Target, the DUF3783 domain-containing protein from Clostridium (possibly one domain of it): MENKSQVLIYGFTNDEISQIKETFNESKIPSILTLSESMAKMKINDIMEGKENLTDDTKLPDEKLVLFNNVSDKKIEKVIPAVIKISNKKPIFAVVTPVSINWSLKYLIEHMIDERSWYLKNNKK
Starting binder, a nanobody, with residues numbered sequentially along the chain: QVQLVQSGGGLVQAGGSLRLSCAASVRGFTILAMGWYRQAPGKQRELVADILRSGSTLYADSGKGRFTISRDNAKNTVYLQMNRLKPEDTAVYYCHAHLRGRRTSDAWGQGTQVTVSS

Folding the sequences together gives this model.
């Protein structure tokens, strides 16, 4: 099965989602999947395959996420500024890797928060 | 320069326990996440457990409730305690580190065989 070019987004408002979808369509990114808190325990790979294992007992951090799978660097560099302009707060941007594809949505977000905290602590000036 | 050195493993009877250790020697990198993956013959490498610097953990369903991951950040060492082992746990176990330098990257240990006899 070929690796599908797609973007997963989480934590955006309905108005923001509409604008993001318009931006991604202009950049020829054909697949955008809107994530929900109910997917918190699902592996990234299972979410991308369209499987369901929803939960109502797991909270996600209050973050916005844009997760790229098999999207060229050129397209990523083009869309990031546009999404930042649309969003009411700075989103986390990440790419799916052979390691992170096995992580749950919750764990991936926690990892990105941990990395940001390390970066801020070590690059404050 | 990144080197992950694993210890532990071996042959154990079903119902037994093993403890795996992995010490990371890193230069020029910060270790963000560490974990354990396994690969049985004819299967893909799969997650067993992963742990962040913060102590937050992730467990695969196959070992949930039987396996415990822990980490010593000062020693850059991760541990996997495996209890109530089953023949289905037989695999080569690989230590993993998710690293931050100029870019993020992944490092793997050499692998250690765990064999659970019935």
């Amino acid at each position: 099965m070929e690796n599908k070019s797609q973007v997963l987004i989480y934590g955006f408002t309905n108005d923001e989602i509409s604008q993001i979808k318009e931006t991604f369509n202009e950049s020829k990114i054909p697949s955008i999947l809107t994530l929900s808190e109910s997917m918190a325990k699902m592996k990234i790979n299972d979410i991308m395959e369209g499987k369901e294992n929803l939960t109502d007992d797991t909270k996600l951090p209050d973050e916005k996420l844009v997760l790229f799978n098999n999207v060229s660097d050129k397209k990523i560099e083009k869309v990031i500024p546009a999404v930042i302009k649309i969003s009411n707060k700075k989103p986390i941007f990440a790419v799916v890797t052979p390691v992170s594809i096995n992580w749950s949505l919750k764990y991936l977000i926690e990892h990105m928060i941990d990395e940001r905290s390390w970066y801020l602590k070590n690059n404050k000036k | 320069q990144v080197q992950l050195v694993q210890s532990g493993g071996g042959l154990v009877q079903a119902g037994g326990s093993l403890r795996l250790s992995c010490a990371a020697s890193v230069r020029g990198f910060t270790i963000l996440a560490m974990g354990w993956y396994r690969q049985a013959p004819g299967k893909q490498r799969e997650l067993v457990a992963d742990i962040l610097r913060s102590g937050s953990t992730l467990y695969a369903d196959s070992g949930k409730g039987r396996f415990t991951i822990s980490r010593d950040n000062a020693k850059n060492t991760v541990y996997l305690q495996m209890n109530r082992l089953k023949p289905e746990d037989t695999a080569v176990y690989y230590c993993h580190a998710h690293l931050r330098g100029r870019r993020t990257s992944d490092a793997w240990g050499q692998g250690t065989q765990v064999t659970v006899s019935s």

Every structure and outcome described here is computed, not measured: these are the effects a structure prediction model expects, and real binding may differ.

I wonder if you could help me understand the effect of p.Leu58Asp together with p.Ser105Ile on how well the binder recognises the target. The starting design is the current lead. Its Leu58, in CDR2, packs against target Trp103 and Tyr107, while its Ser105, in CDR3, has no steady contact with the target.

Prediction: Recognition suffers badly. The model no longer settles on a placement for the binder, so no new contacts can be read. A likely reason is that Asp58 puts a charge where an oily side chain had been resting on aromatic rings. The lead is unchanged.

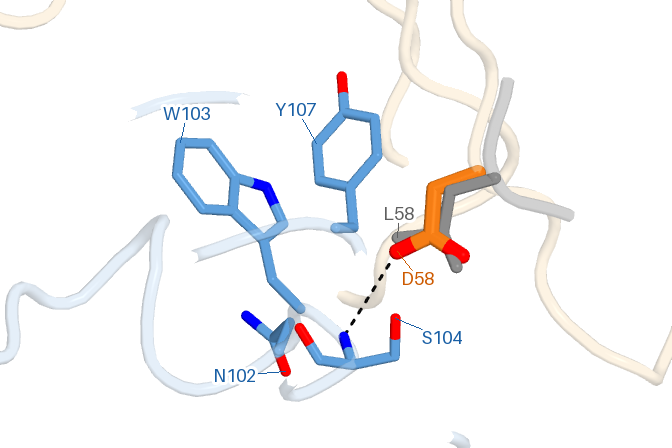
p.Leu58Asp beside target Asn102, Trp103, Ser104 and Tyr107, with the old side chain in gray, the new one in orange and the target's residues in blue. In every panel, a dashed line is a polar contact in that particular model; some don't hold up in repeat predictions, and the text doesn't count them.

Does the mutant carrying p.Asp50Ser, p.Ser54Arg and p.Leu58Arg compromise binding relative to the current lead? All three changes fall in CDR2. Asp50 hydrogen bonds to and packs against target Tyr107, Ser54 just grazes target Asp114, and Leu58 rests on target Trp103 and Tyr107.

Prediction: Yes, it compromises it, and heavily. Again the binder finds no dependable position on the target. Arg58 is long and charged, probably a poor stand-in for leucine beside those rings, but the three changes can't be separated. The lead stays as it was.

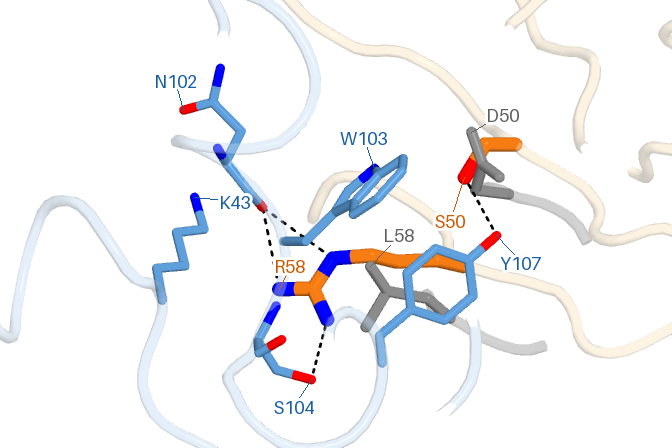
p.Leu58Arg and p.Asp50Ser, drawn with target Lys43, Asn102, Trp103, Ser104 and Tyr107.

Does combining p.Leu52Phe, p.Ser54Gly and p.Ser56Asp hurt the binder's binding? In the lead, Leu52 packs against target Tyr107, Glu110 and His111, Ser54 lightly touches target Asp114, and Ser56 hydrogen bonds to target Glu110. All three are CDR2 residues.

Prediction: Yes, it hurts binding, by a large margin, and the modelled complex has no reliable arrangement. One plausible contributor is charge: Asp56 would bring a negative side chain towards Glu110, which is also negative. The mutant is set aside.

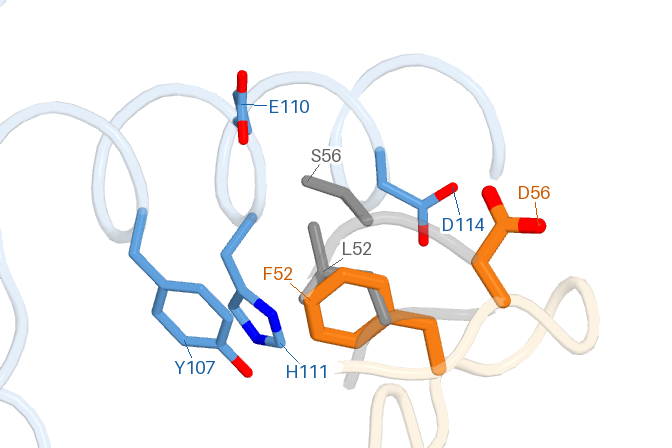
p.Leu52Phe and p.Ser56Asp, drawn with target Tyr107, Glu110, His111 and Asp114.

Is p.Leu58Val an upgrade over the current lead for binding? This is a single change, at the CDR2 leucine that packs against target Trp103 and Tyr107. Valine is also oily, but smaller.

Prediction: No, it's a downgrade, and a large one. The binder's placement becomes uncertain, so its contacts can't be compared. Because nothing else changes, the loss belongs to this position. Valine probably fills less of the space beside the two rings, which suggests that size matters here as well as oiliness. Leu58 stays.

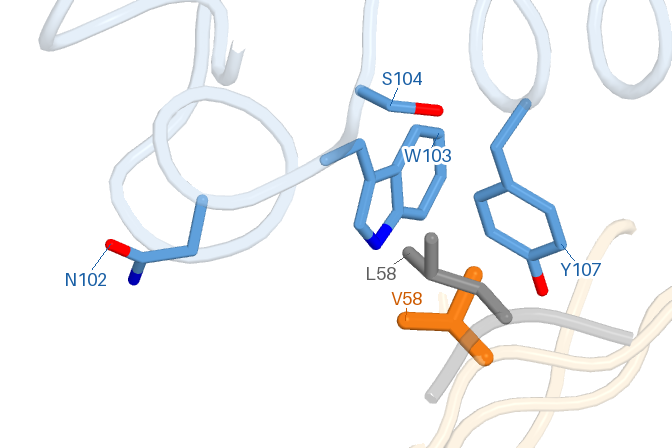
p.Leu58Val, drawn with target Asn102, Trp103, Ser104 and Tyr107.

What happens to binding in the p.Thr30Leu, p.Leu58Thr mutant? Thr30, in CDR1, hydrogen bonds to and packs against target Trp118. Leu58 has its usual partners, target Trp103 and Tyr107.

Prediction: It likely goes down, steeply, with no trustworthy pose to inspect. Thr58 is both smaller and more polar than leucine, which probably weakens the packing on the rings. What Leu30 contributes can't be told from this pair. The lead is still the starting design.

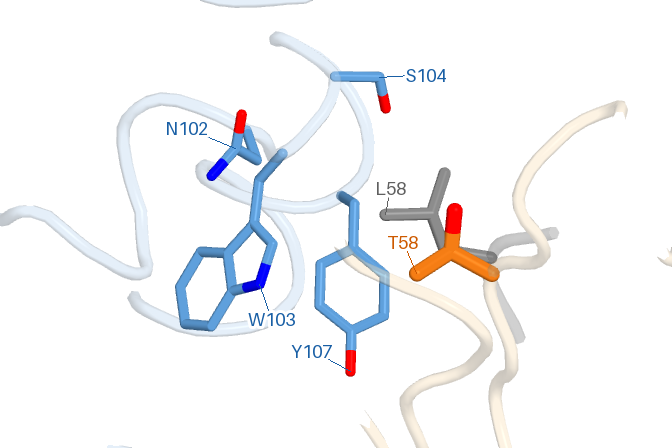
p.Leu58Thr, drawn with target Asn102, Trp103, Ser104 and Tyr107.

Does the p.Leu32Phe mutant bind the target less well than the current lead? Leu32 sits in CDR1 and packs against target His111 and Glu115.

Prediction: No, it binds better. Phe32 keeps both of those neighbours and also packs against target Asp114 and Trp118. The larger, aromatic side chain probably covers more of this helical surface. The change is carried forward, and this mutant becomes the current lead.

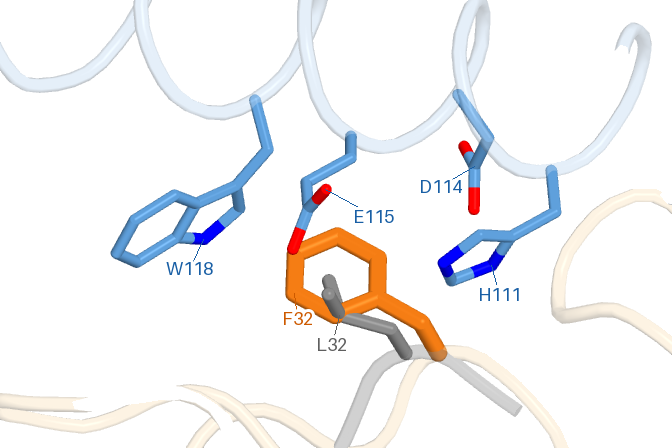
p.Leu32Phe, drawn with target His111, Asp114, Glu115 and Trp118.

I wonder if you could help me understand the effect of p.Asp50Glu with p.Gly101Asp on how well the binder recognises the target. Asp50, in CDR2, hydrogen bonds to and packs against target Tyr107. Gly101, in CDR3, makes no steady contact.

Prediction: Recognition suffers, plainly though not drastically. Glu50 still packs against Tyr107 but loses the hydrogen bond, and the binder's Ala33 no longer packs against target Trp103. Asp101 gains no steady contact. Glutamate has the same charge as aspartate but is longer, so the length of the side chain may matter at position 50. Neither change is kept.

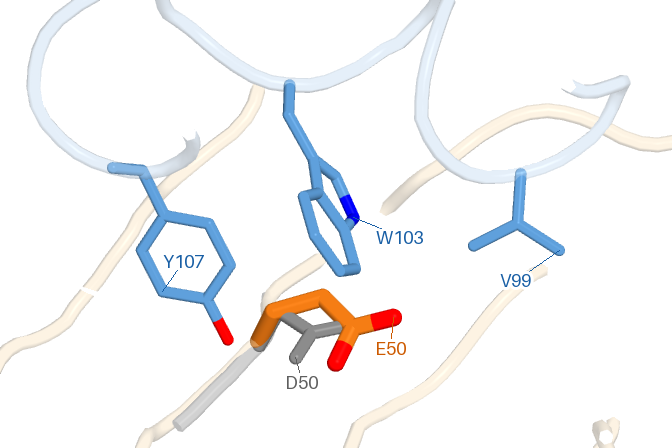
p.Asp50Glu, drawn with target Val99, Trp103 and Tyr107.

Does the mutant with p.Phe32Tyr, p.Thr57Phe and p.Arg100Phe compromise binding relative to the current lead? Phe32 packs against target His111, Asp114, Glu115 and Trp118. Thr57, in CDR2, only brushes target Tyr107, and Arg100, in CDR3, forms a salt bridge with target Glu115.

Prediction: Yes, it compromises it severely, and the pose is lost. Phe100 has no charge with which to answer Glu115, a likely cost, although the other two changes may share the blame. The lead keeps Phe32, Thr57 and Arg100.

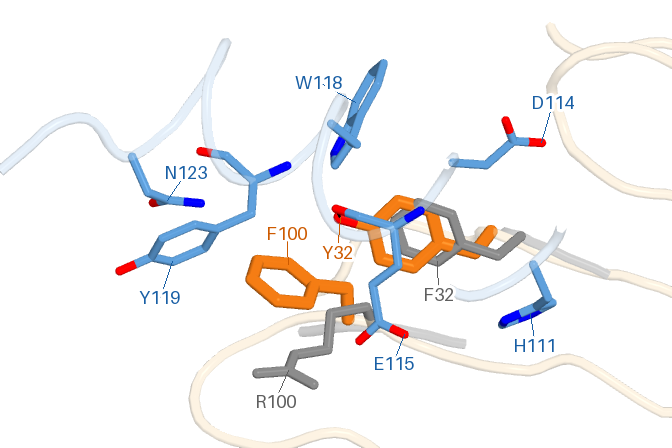
p.Phe32Tyr and p.Arg100Phe, drawn with target His111, Asp114, Glu115, Trp118, Tyr119 and Asn123.

Does making p.Thr30Val, p.Ile31Val and p.Thr104Ser together hurt the binder's binding? In CDR1, Thr30 hydrogen bonds to and packs against target Trp118, while Ile31 has no steady contact. In CDR3, Thr104 brushes target Glu115.

Prediction: No, it helps. Val30 gives up the hydrogen bond but still packs against Trp118, and its oilier side chain may suit that aromatic surface. Val31 and Ser104 touch the target no more than their predecessors did. Elsewhere, the backbone of Asp50 gains a hydrogen bond to target Tyr107, while Phe32 stops packing against target His111. The gain belongs to the set, and all three changes join the current lead.

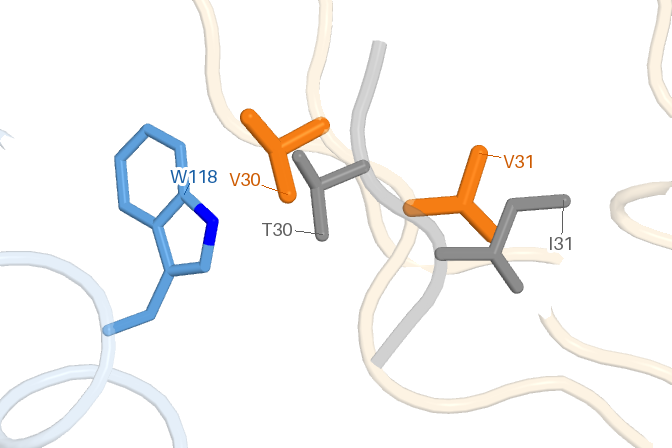
p.Thr30Val and p.Ile31Val, drawn with target Trp118.

Is the mutant combining p.Val30Ala, p.Ser104His and p.Asp106Lys an upgrade over the current lead for binding? Val30 packs against target Trp118, the binder's Ser104 brushes target Glu115, and Asp106, in CDR3, packs against target Val99.

Prediction: No, it's a downgrade, a large one. Ala30 still packs against Trp118 and His104 still brushes Glu115, but Lys106 leaves Val99 and merely skims target Thr97. The binder's Arg53 gains a salt bridge with target Asp114, and His98 packs against target Trp103 but loses its hydrogen bond to Glu115. The Asp50 backbone bond to Tyr107 goes too. Reversing the charge at position 106 may be part of the problem. The lead stands.

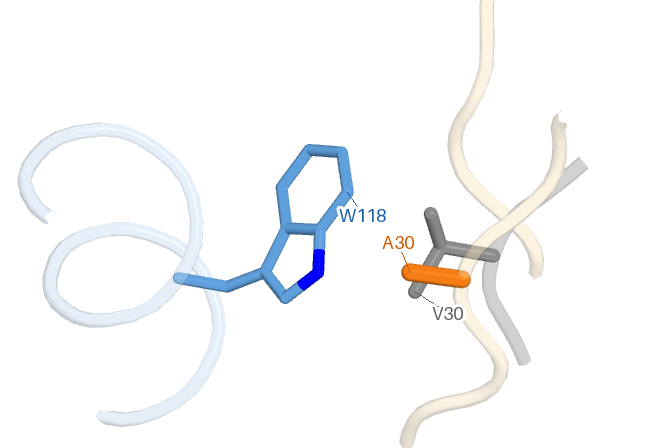
p.Val30Ala, drawn with target Trp118.

What happens to binding in the p.Ser54Pro mutant? Ser54, in CDR2, barely reaches target Asp114 in the current lead.

Prediction: It likely goes down, by a wide margin. The model gives no dependable placement, so the contacts don't explain why. Proline does make a backbone more rigid, and this loop may not tolerate that in the present sequence. Ser54 remains in the lead.

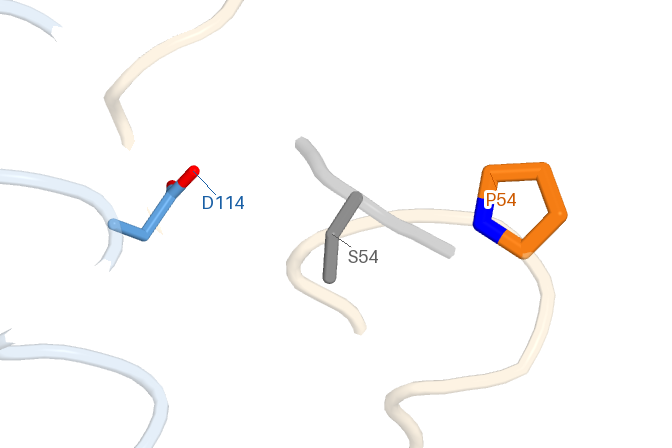
p.Ser54Pro near target Asp114, with the mutant laid onto the earlier design's pose.

Does the mutant with p.Val30Phe, p.Ser56Trp and p.Leu58Ser bind the target less well than the current lead? Val30 packs against target Trp118, Ser56 now only grazes target Tyr107 and Glu110, and Leu58 packs against target Trp103 and Tyr107.

Prediction: Yes, much less well, with no settled pose. Ser58 is small and polar, so it probably can't replace leucine's packing. The bulky Phe30 and Trp56 could also contribute, and nothing here separates them. The lead doesn't change.

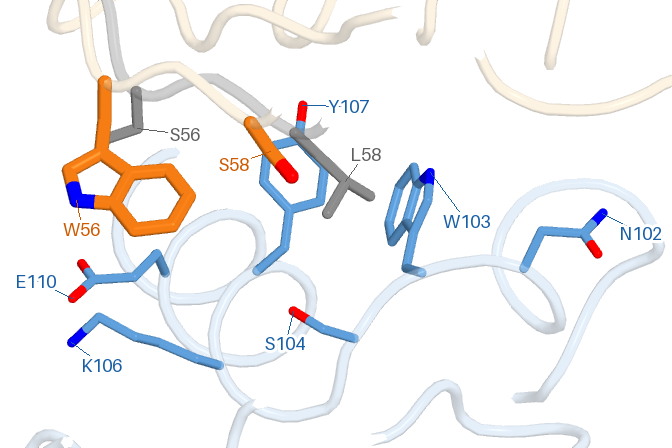
p.Ser56Trp and p.Leu58Ser, drawn with target Asn102, Trp103, Ser104, Lys106, Tyr107 and Glu110.

I wonder if you could help me understand the effect of p.Phe32Met, p.Leu52Val and p.Ser56Asn, made together, on how well the binder recognises the target. Phe32 packs against target Glu115 and Trp118. Leu52 packs against target Tyr107, Glu110 and His111, and its backbone hydrogen bonds to Tyr107. Ser56 grazes Tyr107 and Glu110.

Prediction: Recognition looks essentially the same. Met32 packs against Asp114 as well as Glu115 and Trp118. Val52 keeps its backbone bond but trades Glu110 for Asp114, and Asn56 packs against Glu110. The binder's Ser54 gains a hydrogen bond to Asp114, while Asp50 loses its backbone bond to Tyr107. These gains and losses may roughly cancel. The lead is retained.

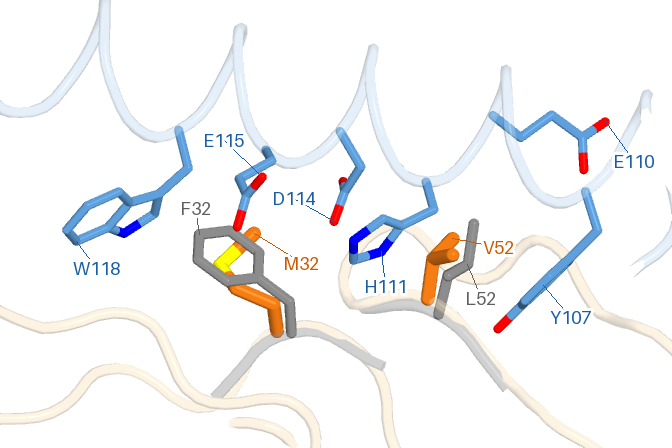
p.Leu52Val and p.Phe32Met, drawn with target Tyr107, Glu110, His111, Asp114, Glu115 and Trp118.

Does the mutant with p.Leu52Val, p.Arg100Lys and p.Ser104Phe compromise binding relative to the current lead? Leu52 has the contacts just described. Arg100 and the binder's Ser104 each lightly touch target Glu115.

Prediction: No, it matches it. Val52 again keeps its backbone bond and packs against Tyr107, His111 and Asp114. Lys100 drifts to a light touch on target Tyr119, while Phe104 packs against Glu115. Ser54 gains a hydrogen bond to Asp114, but the Asp50 backbone bond to Tyr107 and the His98 bond to Glu115 disappear. Here too, offsetting changes are a fair guess. The lead stays put.

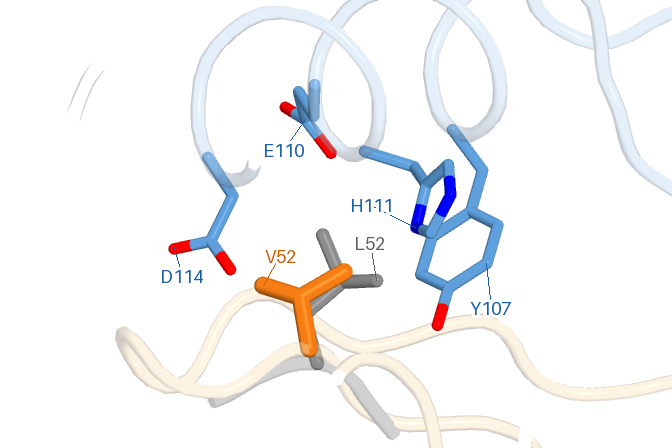
p.Leu52Val, drawn with target Tyr107, Glu110, His111 and Asp114.

Does pairing p.Phe29Tyr with p.Ser54Pro hurt the binder's binding? Phe29, in CDR1, has no steady contact with the target, and Ser54 barely touches target Asp114.

Prediction: No, it helps. Pro54 now packs against Asp114, Arg53 forms a salt bridge with the same residue, and Ser56 hydrogen bonds to Glu110. Since p.Ser54Pro alone fares far worse on this same background, the benefit depends on the pairing. Tyr29 still has no steady contact, so the contacts don't show how it helps. Both changes are carried into the new current lead.

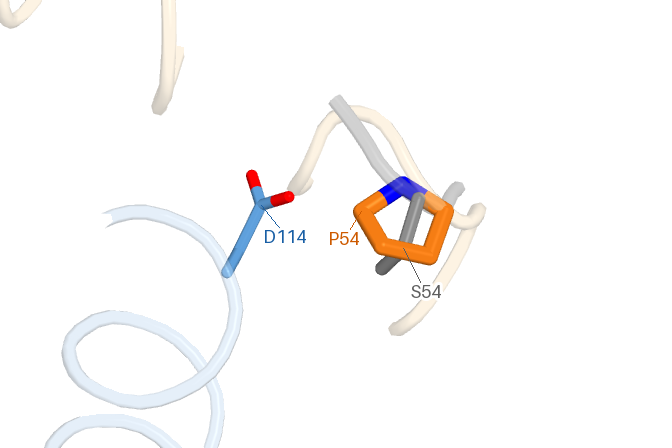
p.Ser54Pro, drawn with target Asp114.

Is the p.Leu52Ile, p.Arg53Tyr, p.Ser56Thr mutant an upgrade over the current lead for binding? All three sit in CDR2. Leu52 packs against target Tyr107, Glu110 and His111, with a backbone bond to Tyr107. Arg53 packs against target Asp114 and Trp118 and forms a salt bridge with Asp114. Ser56 hydrogen bonds to target Glu110.

Prediction: No, it's a downgrade, and a large one, with the pose no longer defined. Tyr53 lacks the positive charge that pairs with Asp114, a probable loss, though the other changes may matter too. The lead holds.

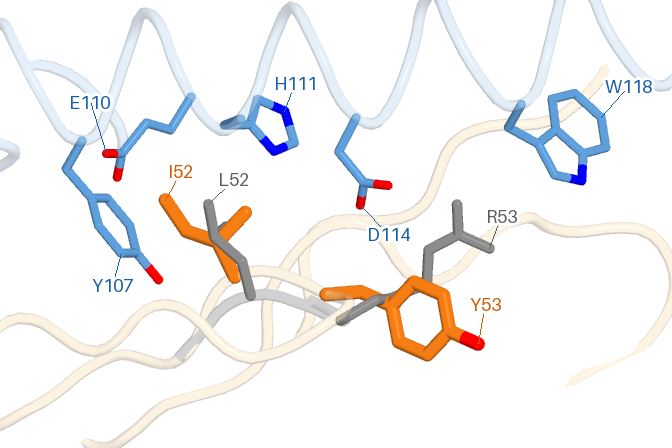
p.Arg53Tyr and p.Leu52Ile near target Tyr107, Glu110, His111, Asp114 and Trp118, with the mutant laid onto the earlier design's pose.

What happens to binding in the p.Phe32Asn, p.Ser56His mutant? Phe32 packs against target Asp114, Glu115 and Trp118, and Ser56 hydrogen bonds to target Glu110.

Prediction: It likely goes down, to a clear but not extreme degree. Asn32 only grazes His111, Asp114 and Glu115, and His56 packs against Glu110 without the hydrogen bond. Arg100 packs against Glu115, and the binder's Ser104 hydrogen bonds to it, but this doesn't make up the difference. Asparagine is small and polar, so it probably covers Trp118 poorly. The lead is kept.

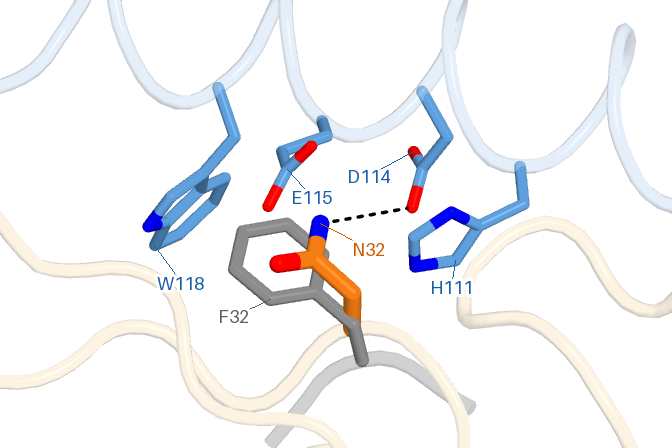
p.Phe32Asn, drawn with target His111, Asp114, Glu115 and Trp118.

Does the p.Phe32Tyr mutant bind the target less well than the current lead? It is a single change at the CDR1 residue that packs against target Asp114, Glu115 and Trp118.

Prediction: Yes, far less well. Tyr32 still packs against Glu115 and Trp118, and it exchanges Asp114 for His111. The contacts alone don't account for so large a drop. The added hydroxyl makes the ring more polar, which may be unwelcome here. Phe32 stays.

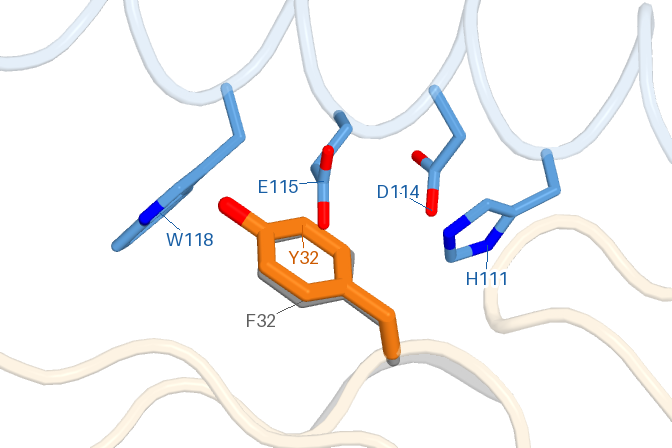
p.Phe32Tyr, drawn with target His111, Asp114, Glu115 and Trp118.

The best design overall is therefore the lead that carries p.Phe29Tyr, p.Thr30Val, p.Ile31Val, p.Leu32Phe, p.Ser54Pro and p.Thr104Ser, and it is predicted to bind far better than the starting design: QVQLVQSGGGLVQAGGSLRLSCAASVRGYVVFAMGWYRQAPGKQRELVADILRPGSTLYADSGKGRFTISRDNAKNTVYLQMNRLKPEDTAVYYCHAHLRGRRSSDAWGQGTQVTVSS

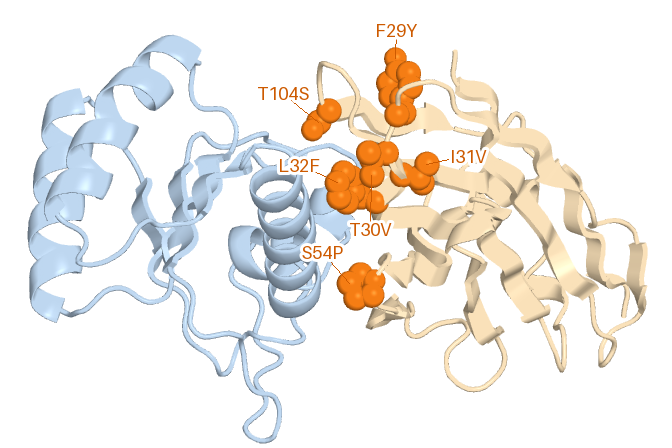
The whole final complex, with the target in pale blue, the binder in pale orange and the side chains that differ from the start as orange spheres.

What does this target want from a binder? The predictions favor an oily CDR1 and CDR2 surface against target Trp103, Tyr107 and Trp118, with positive charge placed to meet the acidic Asp114 and Glu115.

Position 58 gives the firmest lesson: keep leucine. Valine fails on its own, and every mutant with a polar or charged residue there fares far worse. At position 32, phenylalanine improves on leucine, while tyrosine is sharply worse even alone. Methionine appears only in a mixed mutant that breaks even.

Other lessons are more tentative, because the changes came in groups. Valine at position 30 belongs to a successful set. Aspartate suits position 50, where it bonds to Tyr107. Leucine or valine seems acceptable at position 52. Arginine at position 53 pairs with Asp114, and arginine at position 100 pairs with Glu115, though lysine at 100 appears in a mutant that holds level. Serine at position 56 is a sound default, and adding negative charge near Glu110 looks unwise. Aspartate at position 106 is best left alone.

Finally, proline at position 54 is favored only alongside tyrosine at position 29. A change that fails alone may succeed with a partner, so context deserves testing too.